# A minibinder on the helical face of RusA

The binder covered one face of a helix in the endodeoxyribonuclease RusA from Leptospirillum ferriphilum, along with a neighboring patch from later in the chain. This surface mixed basic, aromatic and small polar side chains.

Target sequence: MIRFFVAGTPIPKGRPRMTRTGHAYTPQKTRTYESKLAFFGSREMTGKPPLECPLQVDLMVVLPIPESWSRKKKAEALACKILPTGRKDLDNFVKILDGLNGIVWKDDGQICALSARKVYGEIPGLHIVIEEYLS

The starting design, a helical minibinder of 80 residues: DEKEDIGNFAKEAAEKYGVTYDEMKQAMKNHARIKGKKGNKKINRAIDRLVKAAKKKNPGKYVDPDDWKDAMEELYDALQ

Here is the predicted structure of the unmutated complex.
């Protein structure tokens, strides 16, 4: 089992955009967050080679509770009675896991089971758990 | 500012966890790969130079936090 946490407000992988000359690019802000993920993933491996087995991955996206919310609303968010349903789509957070290719696993094609959730919390970040998928 | 974001991340990581020069080098190579410069000889030489300079300035096991911040910001400029 490999488990680590990436502190700081998670930034989902942005949509590719086109230049005026037709070249596709991904906004730099989302690629910087992938680099943070790669750092913690690499450190957790402690020099071990990338995993090559089938994997199951659990991802928990913890978003900051808006400071403008009342004390009651903040408490409801912490109790998961209010969930983040805004523009930050969960599938775009999952795409950040590409940053672990060649570090934690050889290829994200090894992921045979994936669970992901998005919640509010006091300490924003990504919680990632990787285990061998045993059938 | 993405330059400041990645530089501050490197500083904070070195402060909080203690980062070896091998970890610094690997993290910088991973950043270059994520930015689409995997295997770029010019970028790889720049990374090697930055790590070597930091190690010469502050010999020891762990990278000085300000040195890694400066190195990451310089790498950011080189990747533009």
């Amino acid at each position: 089992m490999i488990r680590f946490f990436v502190a700081g407000t998670p930034i989902p992988k942005g949509r590719p955009r086109m230049t005026r000359t037709g070249h596709a690019y991904t906004p730099q802000k989302t690629r910087t967050y992938e680099s943070k993920l790669a750092f913690f993933g690499s450190r957790e491996m402690t020099g071990k080679p990338p995993l090559e087995c089938p994997l199951q991955v659990d991802l928990m996206v913890v978003l900051p509770i808006p400071e403008s919310w009342s004390r009651k609303k903040k408490a409801e968010a912490l109790a998961c009675k209010i969930l983040p349903t805004g523009r930050k789509d969960l599938d775009n957070f999952v795409k950040i896991l590409d940053g672990l290719n060649g570090i934690v696993w050889k290829d994200d094609g090894q992921i045979c089971a994936l669970s992901a959730r998005k919640v509010y919390g006091e300490i924003p970040g990504l919680h990632i758990v990787i285990e061998e998928y045993l059938s | 500012d993405e330059k400041e974001d990645i530089g501050n991340f490197a500083k904070e990581a070195a402060e909080k966890y203690g980062v070896t020069y091998d970890e610094m080098k690997q993290a910088m190579k991973n950043h270059a790969r994520i930015k689409g410069k995997k295997g770029n000889k010019k970028i790889n030489r720049a990374i090697d130079r930055l790590v070597k300079a930091a190690k010469k300035k502050n010999p020891g096991k762990y990278v000085d936090p300000d040195d890694w911040k400066d190195a990451m910001e310089e790498l950011y400029d080189a990747l533009q």

No experiments were used, and all structures and binding effects are computational predictions. Each mutant was made from, and compared with, the best design so far, called the reference. Substitutions always refer to the binder.

## Helix 2 and the loop leading into it

The first mutant was G18K+K35R. Binder Gly18, in the loop, had made a backbone hydrogen bond to target Arg43. Binder Lys35, in helix 2, had lain against target Gln28 and Arg31, hydrogen bonding to the glutamine. The pair seemed to help predicted binding, and this mutant became the reference.

Lys18 kept the backbone bond, while Arg35 gave up target Gln28 and stayed against Arg31 despite their like charges. Elsewhere, binder Glu2 gained a salt bridge to that arginine, and binder Tyr17 and Asn30 gained contact with target Arg43 and Ala38, respectively. Hydrogen bonds from binder Glu2 and Ile34 were lost. The salt bridge may have offset the repulsion, but neither substitution could be credited alone.

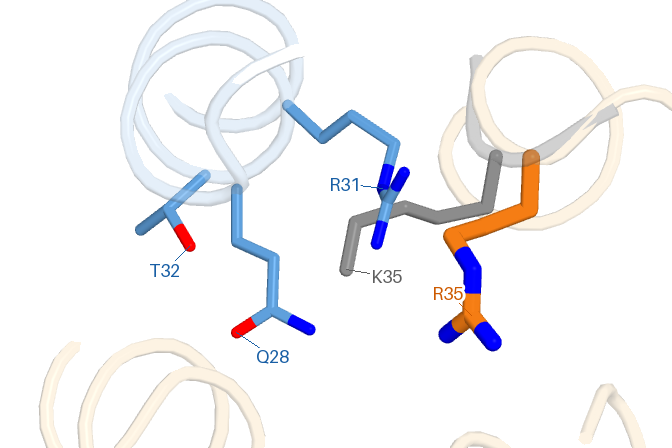
K35R beside target Gln28, Arg31 and Thr32, with the old side chain gray, the new one orange and target residues blue. Dashes in these pictures mark polar contacts in a single prediction; a bond that most other predictions lack is treated as absent in the text.

R33K changed a helix 2 arginine that had hydrogen bonded to the backbone of target Gly99. When it was introduced into the reference, predicted binding held steady, and it was not kept. The lysine bonded to the backbone of target Asn101 instead, apparently an even trade.

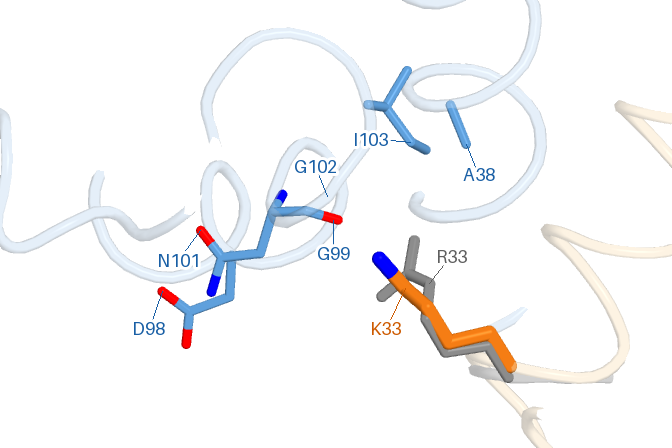
R33K with target Asp98, Gly99, Asn101 and Ile103.

A27L enlarged a helix 2 alanine that had only grazed target Phe39. The prediction marked it as affinity-reducing, and alanine stayed. The leucine reached target Ala38 and Phe39, and other contacts appeared, but binder Asn30 lost its contact with Ala38. The added bulk may have disturbed the seating of the helix, so touching more of the target need not mean fitting it better.

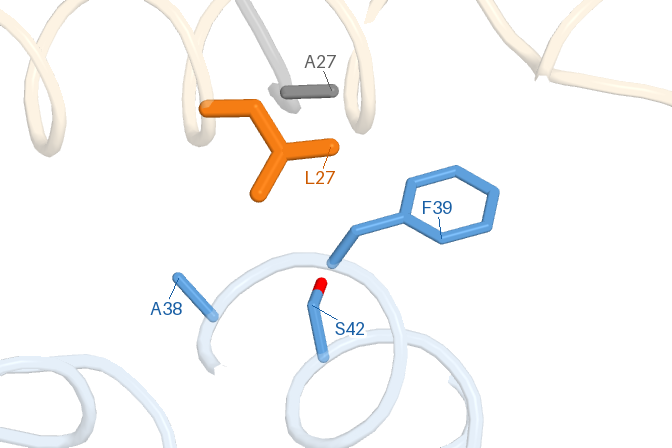
A27L with target Ala38, Phe39 and Ser42.

## Along the target helix and its margins

V19Q+I34V altered two hydrophobic binder residues. Val19, in the loop, had rested on target Phe39, and Ile34, in helix 2, had spanned target Arg31, Glu34 and Ser35. The computed verdict was much worsened binding, and the pair was dropped. No reliable bound arrangement emerged, so new contacts could not be read. A polar amide beside the ring, a shorter side chain on helix 2, or both could have been responsible.

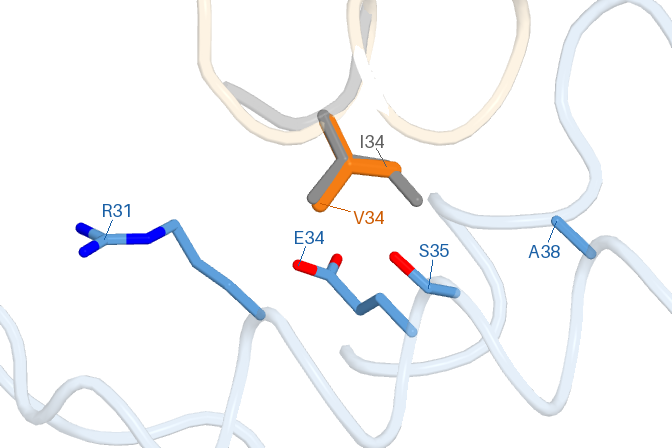
I34V laid onto the reference pose, near target Arg31, Glu34, Ser35 and Ala38.

E2K+E23A replaced two binder glutamates. Glu2 had touched target Gln28 and formed a salt bridge with Arg31, while Glu23 had formed one with target Arg43. The substitutions left the modelled hold far looser and were discarded. The binder could no longer be placed with confidence. Both target arginines had been deprived of acidic partners, and Lys2 could have added repulsion, although the separate costs were unknown.

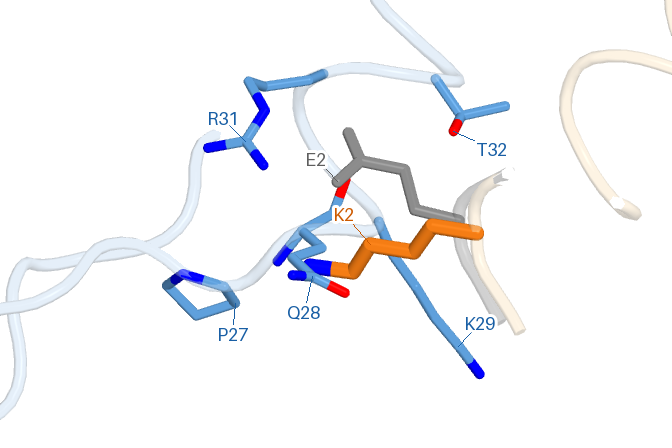
E2K laid onto the reference pose, near target Gln28, Lys29 and Arg31.

N8E put an acid in helix 1, where binder Asn8 had made no lasting target contact. It left the predicted interaction essentially alone and was not retained. The glutamate also found no steady partner, suggesting that negative charge had to be well placed to matter on this basic surface.

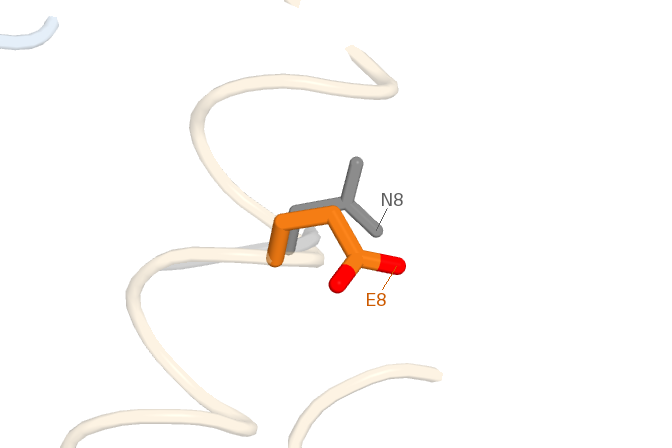
N8E, with no target residue close enough to be drawn.

## The phenylalanine patch and its surroundings

In Y17H+V19L, binder Tyr17 had leaned on target Phe40 and Arg43, and binder Val19 on target Phe39. The pair appeared to hurt predicted binding badly and was set aside. Both new side chains kept those partners, and His17 added a backbone hydrogen bond to target Arg43, but binder Ile6 lost touch with target Thr32. These modest contact changes did not explain so large a decline.

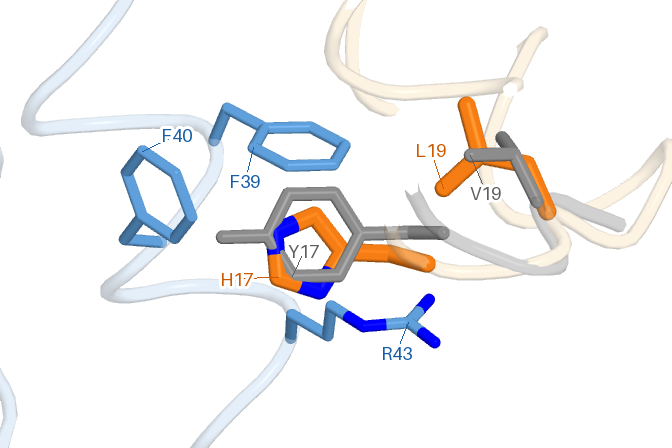
Y17H+V19L with target Phe39, Phe40 and Arg43.

D5Q+N30G changed binder Asp5, which had just brushed target Thr32, and binder Asn30, which had sat against target Ala38 and Ile103. With both in place, computed binding declined sharply, and the reference stood. The complex had no dependable geometry. Glycine removes a side chain and tends to destabilize helices, making N30G the likelier cause, though it was not tested alone.

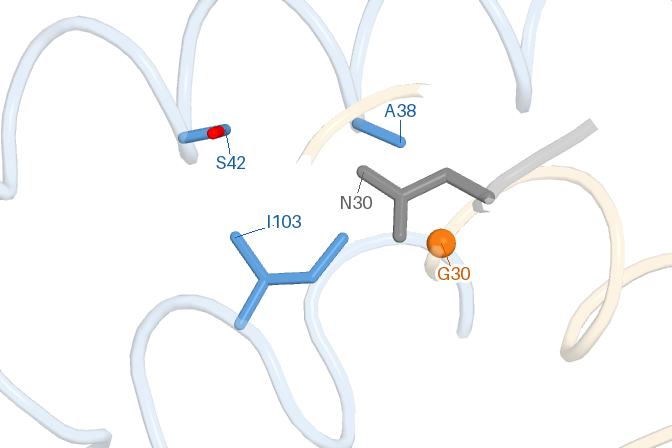
N30G with target Ala38, Ser42 and Ile103.

F9H+Y17L replaced two aromatic residues of binder helix 1. Phe9 had covered target Lys36 and Phe39, and Tyr17 had met target Phe40 and Arg43. The pair was predicted to be strongly affinity-reducing and was not carried forward. Its placement on the target was uncertain. Histidine is smaller and more polar than phenylalanine, and leucine has no flat ring, so either could have matched the target's aromatic patch poorly.

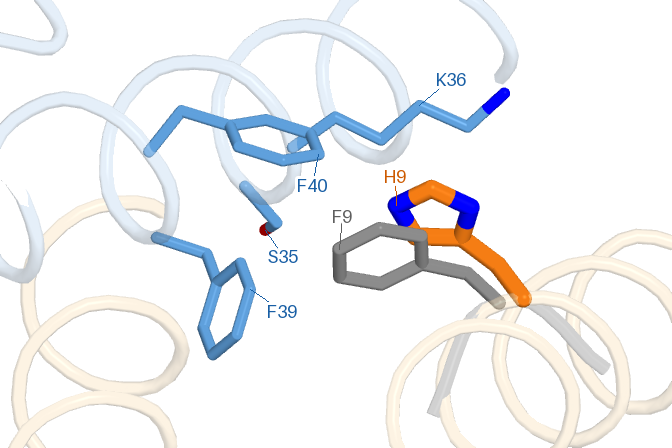
F9H laid onto the reference pose, near target Ser35, Lys36, Phe39 and Phe40.

V19Q next came alone, changing the loop valine that had touched target Phe39. The verdict from the prediction was far poorer binding, and it was rejected. Again no trustworthy pose was found. Glutamine was thus sufficient for a large loss, probably because a long polar side chain fitted badly beside the ring. The effect of I34V in the earlier pair remained unresolved.

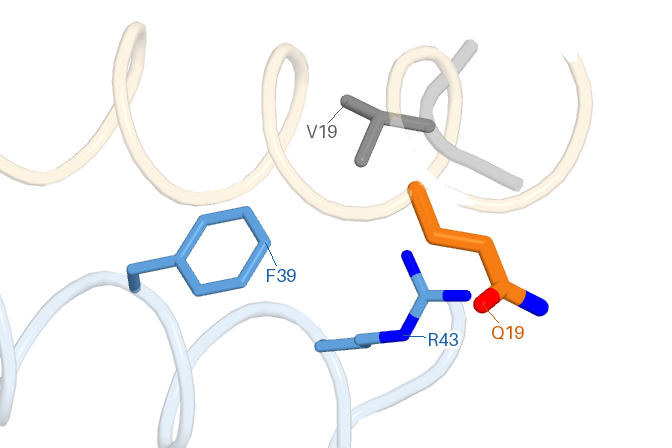
V19Q laid onto the reference pose, near target Phe39 and Arg43.

V19A trimmed the same valine, the neighbor of target Phe39, to a methyl group. It left the predicted hold tighter, and this mutant became the reference, with G18K+K35R still in place. Ala19 continued to touch the ring, while binder Tyr17 lost its packing against target Arg43. Space here was probably limited, and alanine may have supplied a nonpolar contact with less crowding. That reading also fitted the results with glutamine and with the pair containing leucine.

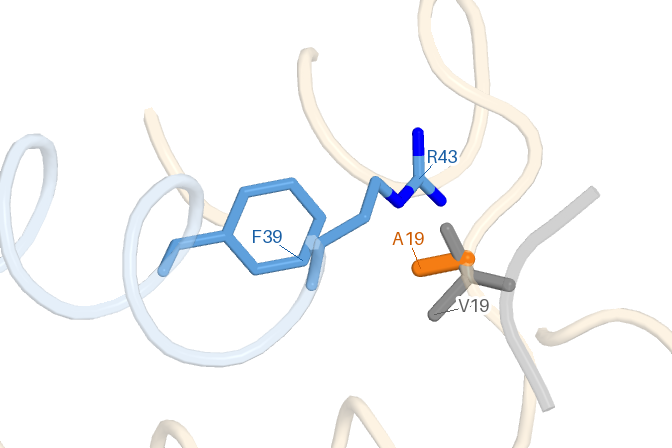
V19A with target Phe39 and Arg43.

## Helices 1 and 2 across the target face

A13T+R33K combined a change at binder Ala13, which had faced target Phe39, with one at binder Arg33, which had bonded to the backbone of target Gly99. The pair weakened the modelled interaction and was not kept. Thr13 still touched target Phe39, and Lys33 again bonded to the backbone of target Asn101. Binder Phe9 exchanged its contact with target Phe39 for one with Ser35, while binder Asp1 and Asp5 gained hydrogen bonds to target Gln28. Since R33K had been neutral in the earlier reference, the branched threonine was the likelier cause, perhaps by nudging binder Phe9 off the ring.

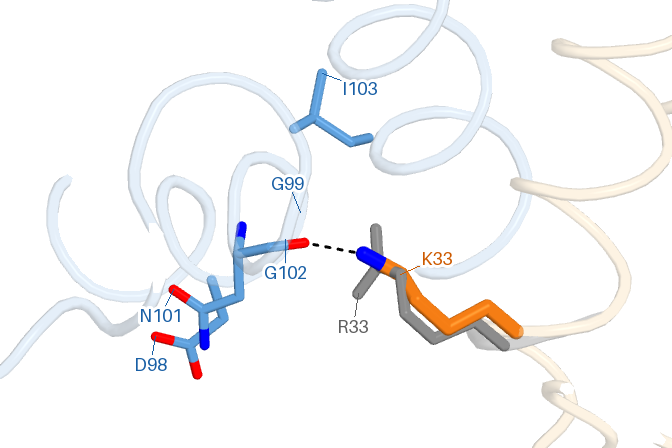
R33K, from A13T+R33K, with target Asp98, Gly99, Asn101 and Ile103.

F9L+I34A shrank binder Phe9, which had lain over target Lys36 and Phe39, and binder Ile34, which had contacted target Arg31, Glu34 and Ser35. It seemed to do great harm to predicted binding and was abandoned. No convincing bound position remained. Both side chains were still hydrophobic, so size and shape probably mattered at one or both sites.

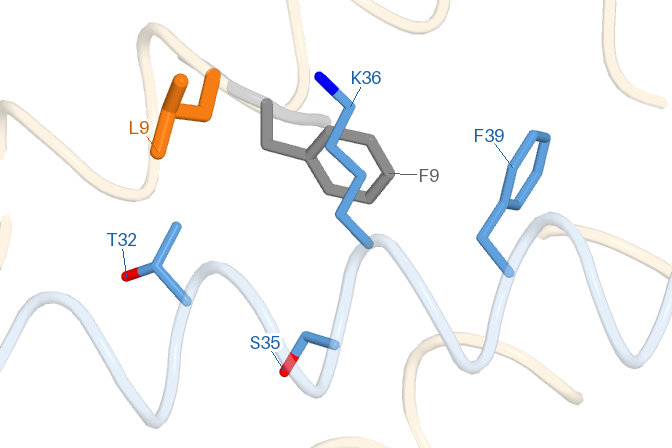
F9L laid onto the reference pose, near target Thr32, Ser35, Lys36 and Phe39.

## The rim and helix 4

R33K+N40D again replaced the binder arginine bonded to target Gly99, now together with binder Asn40, a loop residue without a steady target partner. When the pair was introduced, expected binding stayed about level, and the reference was unchanged. Lys33 once more chose the backbone of target Asn101, and Asp40 made no lasting contact. The target backbone here apparently accepted either basic donor.

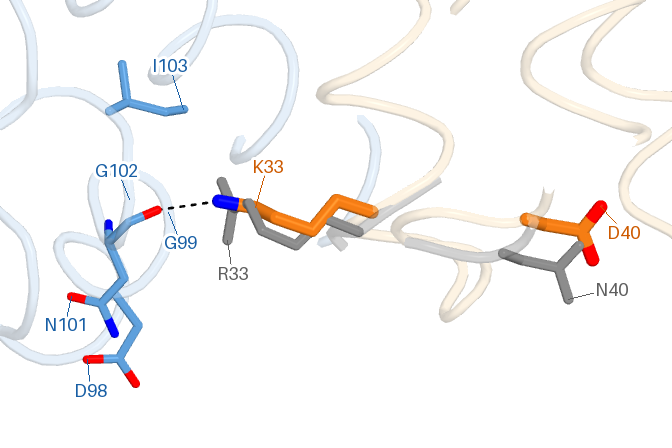
R33K+N40D with target Asp98, Gly99, Asn101 and Ile103.

In Y17R+W68Y, binder Tyr17 had rested against target Phe40 and made a backbone hydrogen bond to Arg43. Binder Trp68, in helix 4, had touched target Phe39. The computation classed the pair as severely affinity-reducing, and it was discarded.

The binder shifted on the target. Arg17 hydrogen bonded to target Arg43 but brought like charges together and no longer covered Phe40. Tyr68 still reached target Phe39, yet binder Phe9 and Ala19 both left that ring, and binder Ile6 left target Thr32. Repulsion, reduced aromatic surface, or both may have driven the shift.

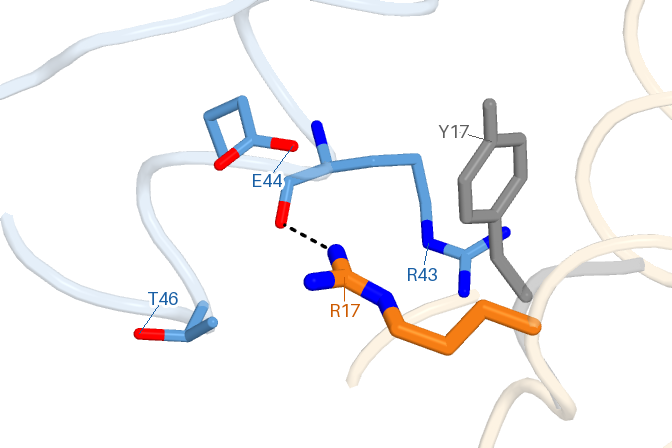
Y17R with target Arg43, Glu44 and Thr46, the old binder laid onto the new pose.

E73Y changed a helix 4 glutamate that had no persistent contact with the target. It left the predicted hold about as it was and was not adopted. The tyrosine found no steady partner either, presumably because it lay outside the interface.

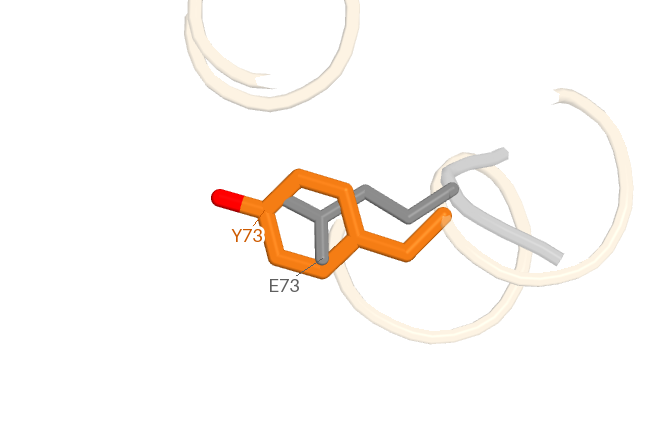
E73Y, with no target residue near enough to be drawn.

## The whole interface

The best design carried G18K+V19A+K35R. It was predicted to bind far better than the starting design, and its interface was modelled with confidence.

Final sequence: DEKEDIGNFAKEAAEKYKATYDEMKQAMKNHARIRGKKGNKKINRAIDRLVKAAKKKNPGKYVDPDDWKDAMEELYDALQ

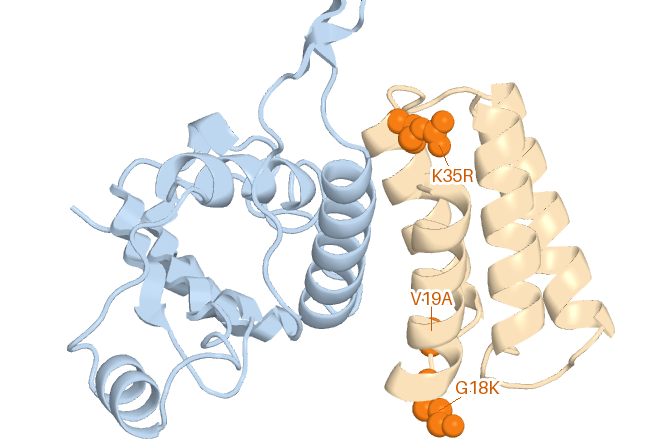
The final complex, with the target pale blue, the binder pale orange and side chains that differ from the start as orange spheres.

The predictions favored a closely fitted nonpolar cluster around target Phe39, with aromatic rings at binder positions 9 and 68 and alanines at 13 and 19, while binder Tyr17 covered target Phe40. Further along the target helix, binder Ile6 and Ile34 supplied hydrophobic contact, and binder His31 hydrogen bonded to target Ser35. Binder Asn30 lay against target Ala38 and Ile103 and bonded to Ser42. Several of these preferences rested on paired substitutions, and binder Ile6 and His31 were never varied.

Among the charged residues, the predictions favored keeping acids at binder positions 2 and 23, opposite target Arg31 and Arg43. Binder Lys18 and Arg35 were favored as a pair, and position 33 accepted either arginine or lysine. Substitutions outside the contact surface made little difference. The predictions argued against a long polar side chain at binder position 19 and extra bulk at 27 and probably 13. With less certainty about each single substitution, they also argued against glycine at 30, removing the salt bridges, and replacing the large aromatic rings.